Client: How does a nanobody grip a surface that mixes greasy side chains with charged ones? My target is a DUF3783 domain-containing protein from Bacillota.

Target sequence: MKLIYFDAGNPQKKKELEQLAKSAGYDFVPVTAMQTGQKIGYLAGVSGYRETPLPVLSLPPRIGEDMLLFAQTTADMIDPALELLKKNRISIGLKAIVTPYNVGWTLFELYQELVKERGKIK

Starting nanobody: EVQLVESGGGLVQPGGSLRLSCAASGFTFSLRNMAWFRQAPGKEREFVAESKVDGSTNYGASVVGRFTMSRDDSKNTVYLQMNSLRAEDTAVYYCAARYDEILGGPYQYWGQGTLVTVSS

Co-folded model of the target and the binder:
């Protein structure tokens, strides 16, 4: 069970989330700006997904806010984690579950889709 | 084990009223937006209403002003009060649940449905 966190530059929130993951029984998987072009399946450690090679002088696409992904987990594990986020007042606007539909997407592709969906929710 | 169990469906005359209930178990109710959908024979499933965790409610255009959705977090139950019923409201009504805070997800859980028939 994995809690995948893309850090948009908030070291205190990253530390709080690492502690939350440990207490909630998740493996904490920090993701950096250099990994935004990686497939979600690779980041989550799903069998059959390998790291995508990047050109040495190429920059991956920019993600403008932090993201939290739940992978290889169930409602019994997600619900307590969401309650802990609320209790500790940790705000993350982009949360998603890794699914068969998105596991082959890059983190950046998921980001674009989540931002698009959030723009449709009123 | 997650369950959504609808009740209160039946036969009613045009202009009549029914109250549907959906009892939920097996998940944290306060983390979910709860919704009603309906499906008439030969038609696609249609959004009816959604009650969000913040207490706000949204309605489909075909039912606004006639249907009222409510939720009771202490009983893990949502209700759909259906007034001024019309023949076109005849459908199987489904209860559904999704996370409020998680994007990109469909409704995770669906009930088995309860039949509402509006007929003279």

Consultant: It has to cover the hydrocarbon while leaving the charges with water or a polar partner. Here the target's helices and strands present Leu82, Ile97 and Leu114 alongside Asp79, Lys95 and Glu117. The nanobody starts with CDR1 around Asp79 and CDR3 across the hydrophobic residues. All structures and effects discussed here come from computation, with none measured by experiment. Numbering is sequential along each chain, without an antibody scheme.

Client: What does p.Thr28Asn/p.Tyr99Met/p.Glu101Arg do to the nanobody?

Consultant: It is predicted to be very harmful, and the complex cannot be modelled reliably. Thr28 in CDR1 and Tyr99 in CDR3 both hydrogen-bond to the target's Asp79, and the tyrosine also lies against its Ile78, Leu82 and Ile97. Methionine lacks the ring and hydroxyl, while Arg101 would bring positive charge near the target's Lys95. Any of these could be responsible.

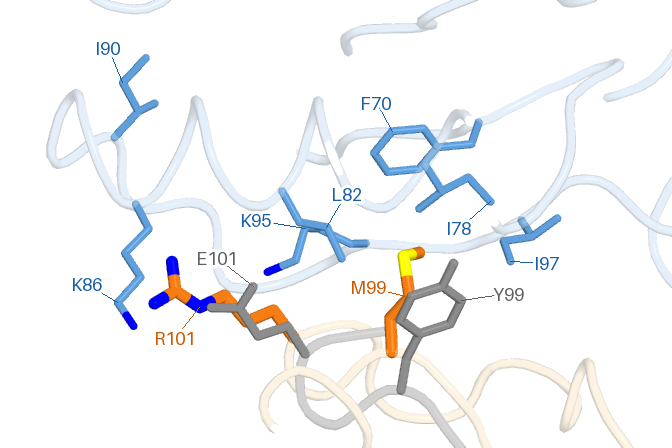
Binder substitutions p.Tyr99Met/p.Glu101Arg near target Ile78, Leu82, Lys95 and Ile97, with old side chains gray, new ones orange and target residues blue. These views use one predicted model apiece and draw its polar contacts as dashes; a bond that most other predictions lack is treated as absent in the text.

Client: And p.Leu103Met, in CDR3?

Consultant: That underperforms in silico. Leu103 rests on the target's Leu114 and Arg118 and forms a backbone hydrogen bond with its Lys95. Methionine keeps all this and adds the target's Leu94 and Glu117, so the contacts do not explain the drop. Its greater flexibility may carry a cost.

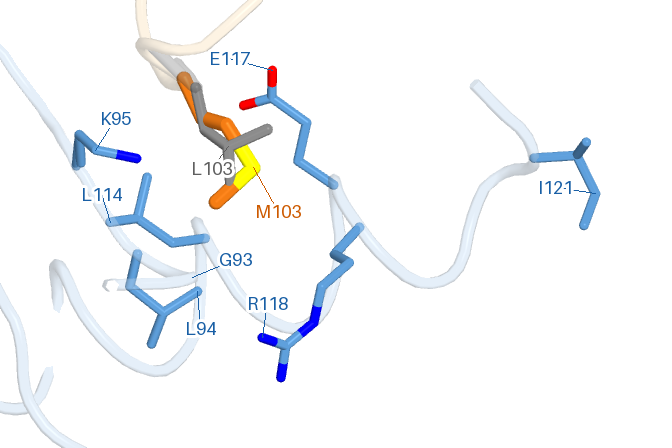
Substitution p.Leu103Met with target Leu94, Lys95, Leu114, Glu117 and Arg118.

Client: What about reversing a CDR2 charge with p.Lys52Asp?

Consultant: It is predicted to be harmless, though no real improvement. Lys52 only grazes the target's Ile121, and aspartate finds no lasting partner, while the binder's Leu103 picks up target Leu94. This charge seems peripheral. The starting sequence remains the working design.

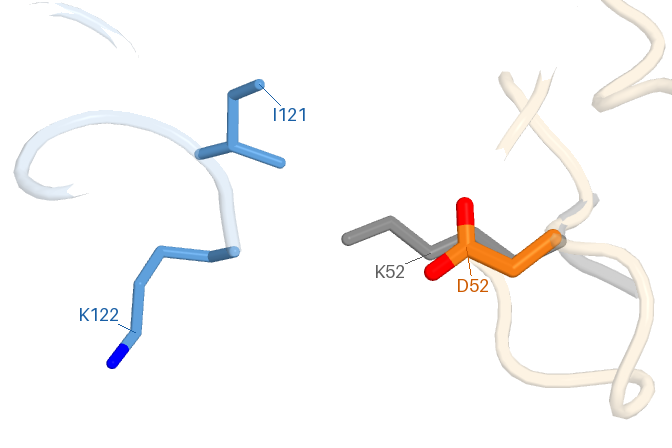
Substitution p.Lys52Asp beside target Ile121 and Lys122.

Client: How does p.Leu31Asn/p.Lys52Ile/p.Tyr99Met fare?

Consultant: It ranks far lower, with no dependable binding geometry. Leu31 in CDR1 covers the target's Asp79 and Leu82, a job for which polar asparagine seems poorly suited. Both variants carrying Met99 do badly, which casts suspicion on losing the tyrosine, but neither isolates it.

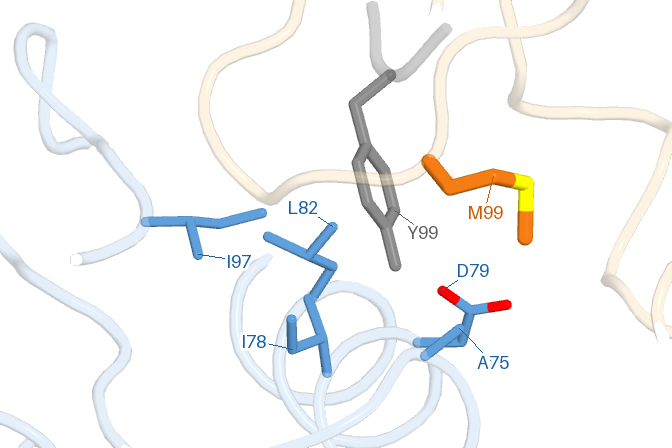
Substitution p.Tyr99Met, laid onto the earlier design's pose, with target Ile78, Asp79, Leu82 and Ile97.

Client: What happens with p.Arg32Tyr/p.Leu103Pro/p.Gly104Leu?

Consultant: The combination is predicted to weaken binding. In CDR1, Arg32's salt bridge to the target's Asp79 becomes a hydrogen bond from tyrosine. Pro103, which has no amide hydrogen, loses the backbone bond to target Lys95 and touches only Glu117. Leu104 gives up glycine's backbone bond to that glutamate but reaches the target's Glu113, Leu114 and Glu117, and the binder's Glu101 gains a salt bridge with Lys95. The losses apparently outweigh the gains.

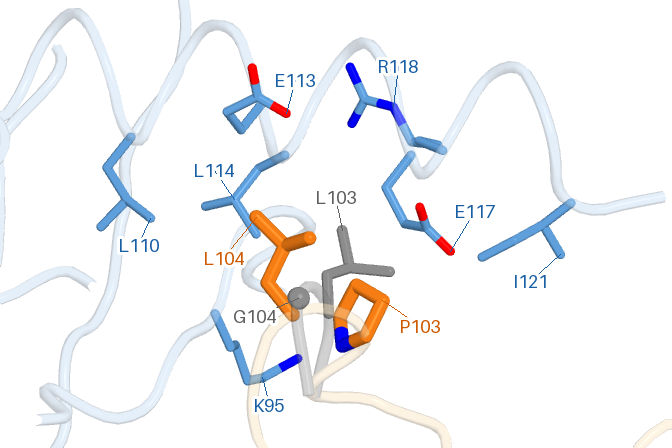
Substitutions p.Leu103Pro/p.Gly104Leu with target Lys95, Glu113, Leu114, Glu117 and Arg118.

Client: And p.Gly104Ile alone?

Consultant: This variant outperforms the working design in silico and replaces it. Glycine offers only its backbone bond to the target's Glu117. Isoleucine trades that for one to target Ile97 and settles against the helix bearing Leu110, Glu113, Leu114 and Glu117. Glutamates have hydrocarbon stems, so covering this patch plausibly explains the gain. Elsewhere, the binder's Pro106 meets Ile97, and its Tyr99 gains contact with target Asp79 as Thr28 loses some.

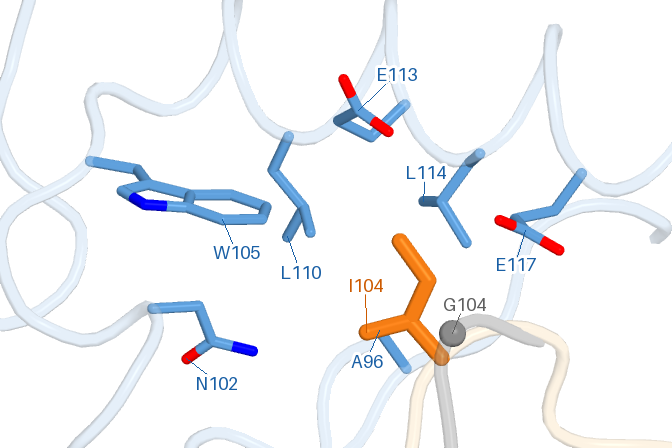
Substitution p.Gly104Ile with target Leu110, Glu113, Leu114 and Glu117.

Client: From there, what does p.Thr28Leu/p.Ile104Tyr/p.Tyr109Phe do?

Consultant: It is predicted to weaken binding sharply, and its placement is uncertain. Leucine cannot supply Thr28's side-chain hydrogen bond to the target's Asp79, and tyrosine may be too bulky where Ile104 meets the helix. Tyr109 in CDR3, which only brushes target Ala75, loses its hydroxyl. The effects cannot be separated.

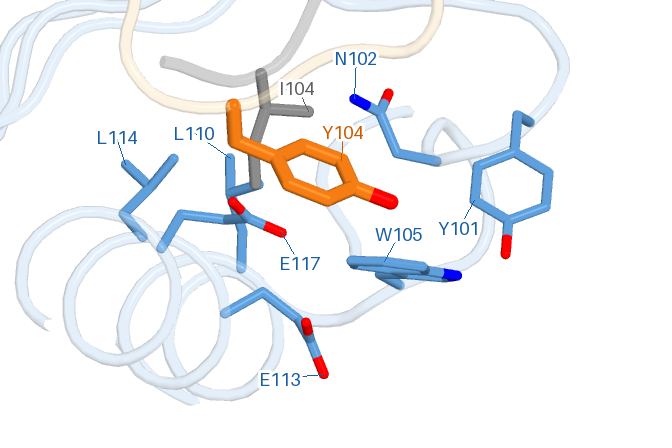
Substitution p.Ile104Tyr with target Trp105, Leu110, Glu113, Leu114 and Glu117.

Client: What about p.Tyr109Arg?

Consultant: It ranks much lower, and no trustworthy complex emerges. Tyr109's faint contact with the target's Ala75 hardly accounts for that. The ring may support CDR3's shape in a way that a flexible, charged arginine cannot, but this is conjecture.

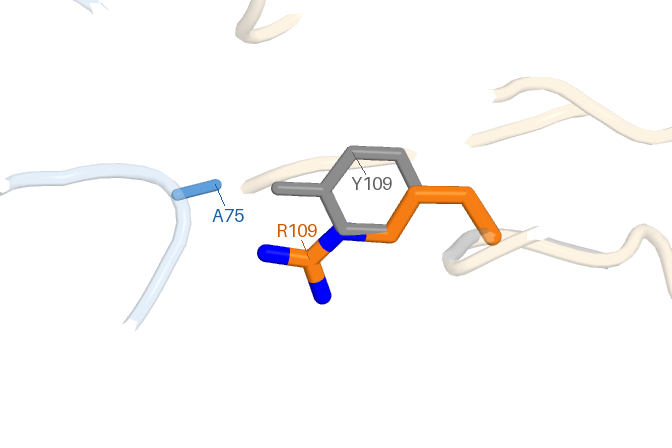
Substitution p.Tyr109Arg, laid onto the earlier design's pose, near target Ala75.

Client: How about the isomer swap p.Leu31Ile?

Consultant: It is predicted to be harmful. Leu31 leans on the target's Asp79, whereas isoleucine, branching closer to the backbone, holds no stable contact. The binder also loses Thr28's hydrogen bond to Asp79 and Tyr99's contact with target Ile97, although Glu101 gains target Leu82 and Lys95. Shape seems to matter here as well as greasiness.

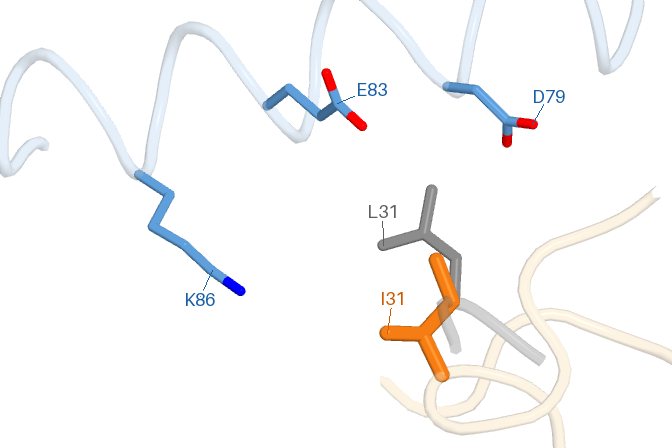
Substitution p.Leu31Ile with target Asp79, Glu83 and Lys86.

Client: And p.Thr28Gln/p.Ile104Phe/p.Tyr109Asn?

Consultant: That underperforms badly in silico, with no credible docking arrangement. Glutamine may be too long to reproduce Thr28's bond to the target's Asp79, phenylalanine may crowd the helix around its Leu114, and asparagine removes the ring at binder position 109. Both variants with an aromatic residue at 104 do poorly, though each has other suspects.

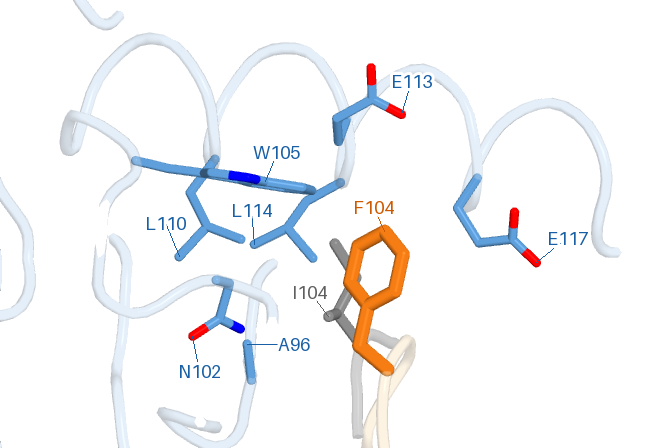
Substitution p.Ile104Phe with target Trp105, Leu110, Glu113, Leu114 and Glu117.

Client: What comes of p.Ser30Thr/p.Val53Thr/p.Gly105Tyr?

Consultant: It is predicted to strengthen binding and becomes the working design. Positions 30 in CDR1 and 53 in CDR2 make no sustained target contact before or after. In CDR3, Gly105 only skims the target's Ile97, while tyrosine spreads over its Ile97 and Thr99. That makes the ring a likely contributor, though it is not isolated.

The interface also shifts. The binder's Glu101 forms a salt bridge with target Lys95, its Thr28 adds contact with Asp79, and its Leu31 meets Leu82. Meanwhile, binder Leu103 leaves target Arg118, and the Ile104 backbone bond and Pro106 contact with Ile97 disappear.

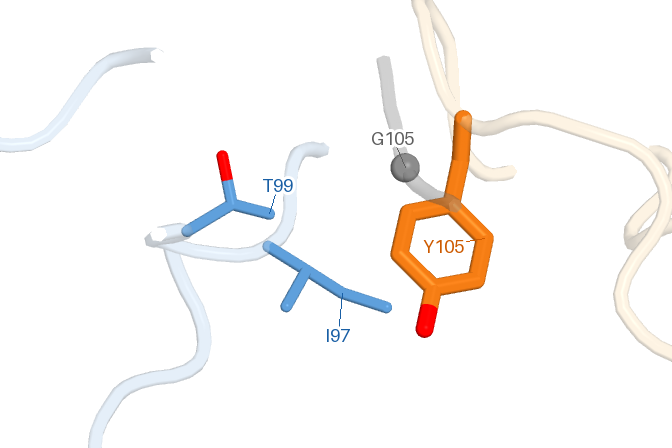
Substitution p.Gly105Tyr with target Ile97 and Thr99.

Client: What about p.Lys52Leu/p.Leu103Ile/p.Tyr105Asp?

Consultant: These together are predicted to be very harmful, leaving the binding mode unresolved. Lys52 is marginal, but isoleucine's branching could disturb Leu103's fit against the target's Leu114 and Glu117. Aspartate also puts a charge where Tyr105 covers hydrophobic target Ile97. Either could matter.

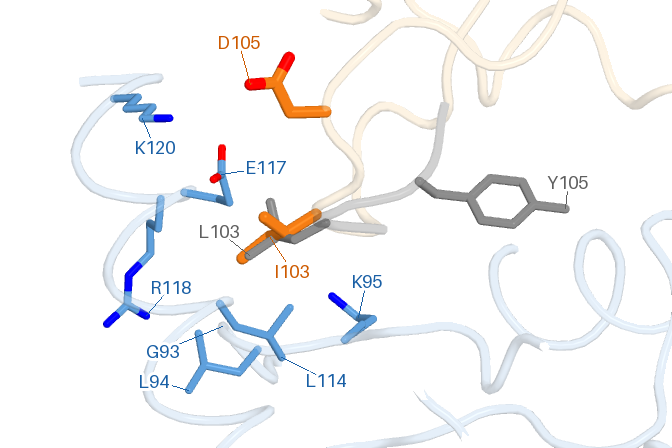
Substitutions p.Leu103Ile/p.Tyr105Asp, with target Leu94, Lys95, Leu114, Glu117 and Arg118 drawn.

Client: And p.Glu101Gln?

Consultant: It ranks far below the working design. Glutamine has nearly glutamate's shape but no charge, and the salt bridge to the target's Lys95 dwindles to a glancing contact. The binder's Tyr99, Ile104 and Tyr105 also lose contact surface on target Asp79, Glu117 and Ile97 respectively, though Leu103 regains Arg118. The ion pair may help seat the whole loop.

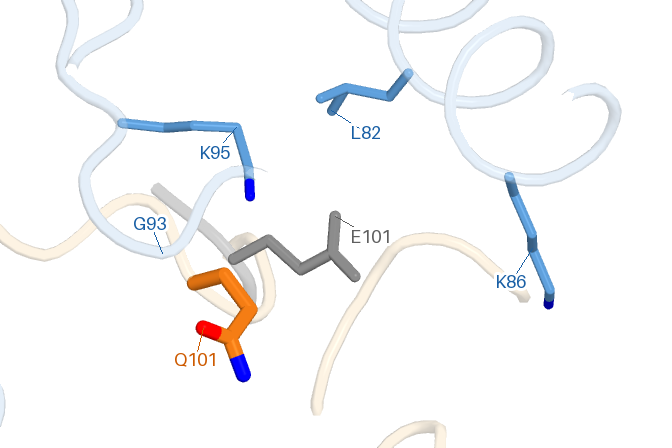
Substitution p.Glu101Gln with target Leu82, Lys86, Gly93 and Lys95.

Client: How does the shorter amide, p.Glu101Asn, do?

Consultant: It is predicted to weaken binding greatly. Asparagine also forfeits the salt bridge and scarcely reaches the target's Lys95, while binder Leu103 exchanges target Glu117 for Arg118. With both neutral amides faring so poorly, the negative charge looks important.

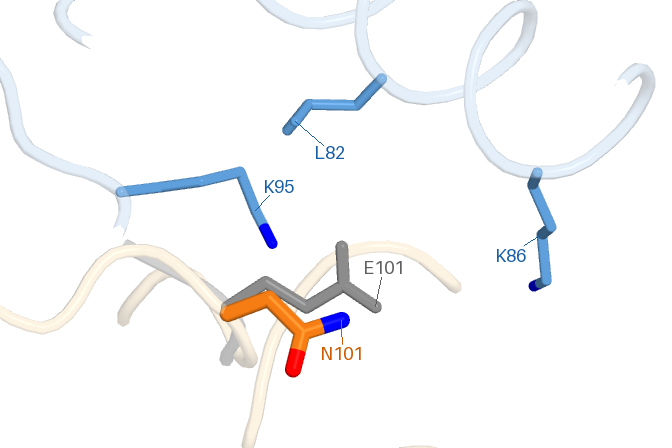
Substitution p.Glu101Asn with target Leu82, Lys86 and Lys95.

Client: What does p.Arg32Leu do?

Consultant: It underperforms severely in silico, and the complex becomes too uncertain to describe. Arg32 pairs with the target's Asp79, whereas leucine offers neither charge nor a side-chain hydrogen bond. That probably leaves a partly buried carboxylate short of a partner.

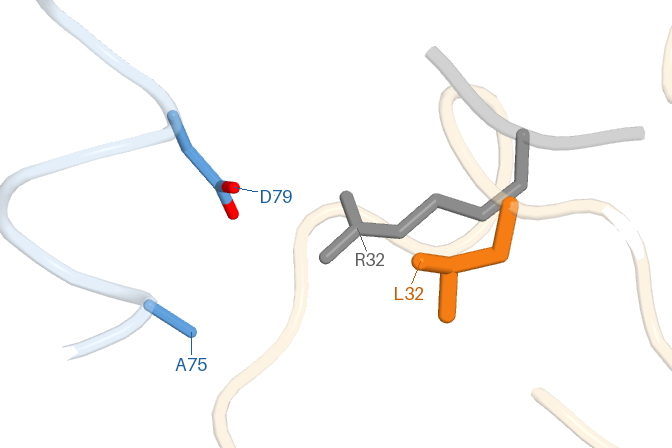
Substitution p.Arg32Leu with target Ala75 and Asp79.

Client: And p.Ile104Leu?

Consultant: It is predicted to be helpful and is carried into the working design. Both isomers contact the target's Glu113, Leu114 and Glu117, so the partners alone do not explain it. Leucine's more distant branch may fit the helix more comfortably. The earlier Leu104 variant's poorer showing therefore probably reflects its other substitutions or its different background.

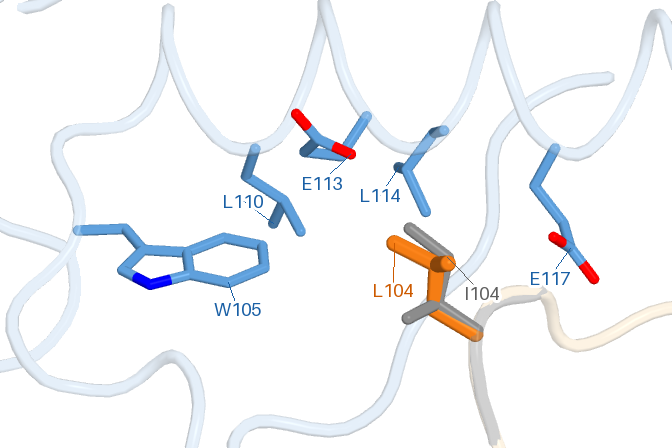
Substitution p.Ile104Leu with target Trp105, Leu110, Glu113, Leu114 and Glu117.

Client: What about p.Thr30Gln?

Consultant: It ranks about level with the working design, which keeps Thr30. Either side chain merely grazes the target's Lys86, consistent with a tolerant position at the rim.

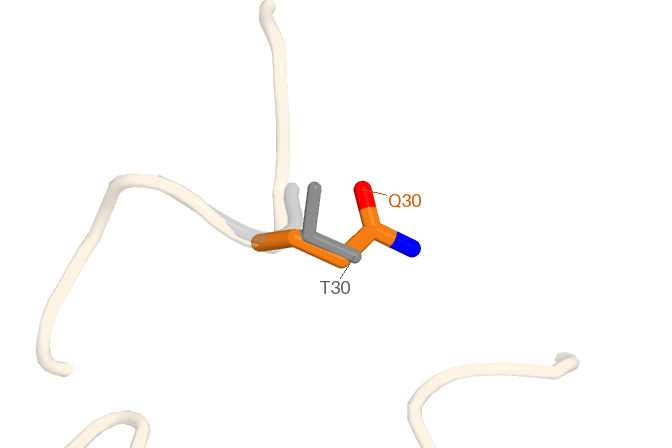
Substitution p.Thr30Gln, with no target residue close enough to be drawn.

Client: Which design is best overall?

Consultant: The one carrying p.Ser30Thr/p.Val53Thr/p.Gly104Leu/p.Gly105Tyr. It ranks far above the start, and its interface is predicted with confidence.

Final nanobody: EVQLVESGGGLVQPGGSLRLSCAASGFTFTLRNMAWFRQAPGKEREFVAESKTDGSTNYGASVVGRFTMSRDDSKNTVYLQMNSLRAEDTAVYYCAARYDEILLYPYQYWGQGTLVTVSS

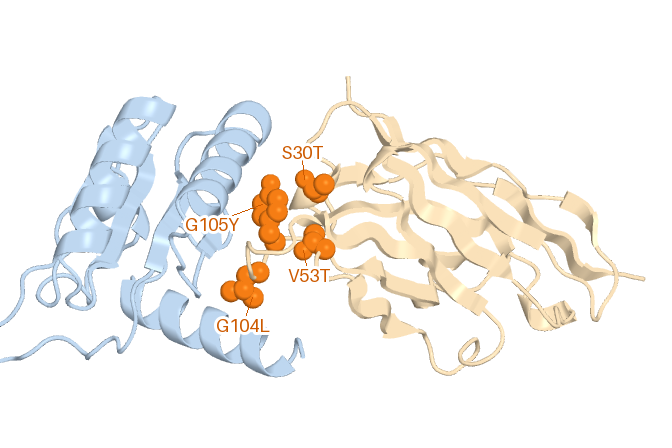
The whole final complex, with the target pale blue, the binder pale orange and side chains that differ from the start as orange spheres.

Client: So what does this target want from a binder?

Consultant: The predictions favor hydrophobic coverage held between complementary charges. The target's Asp79 calls for positive Arg32, supported by hydrogen bonds from Thr28 and Tyr99 and by Leu31 alongside. Its Lys95 calls for negative Glu101 and the backbone bond from Leu103.

Between and beside these anchors, the binder's Tyr99 covers target Ile78, Leu82 and Ile97, and its Ile102, never varied, sits against Phe70, Lys95, Ala96 and Ile97. Leucines are favored at binder positions 103 and 104, against the target's Leu114 helix, and Tyr105 appears well suited to target Ile97 and Thr99. Binder positions 30 and 52 tolerate the single substitutions tried.

The predictions argue against neutralizing either salt bridge, and against isoleucine at binder position 31, methionine at 103 or arginine at 109. Methionine at 99, proline or isoleucine at 103, aromatics at 104 and aspartate at 105 also look unfavorable, although that evidence comes only from combined substitutions.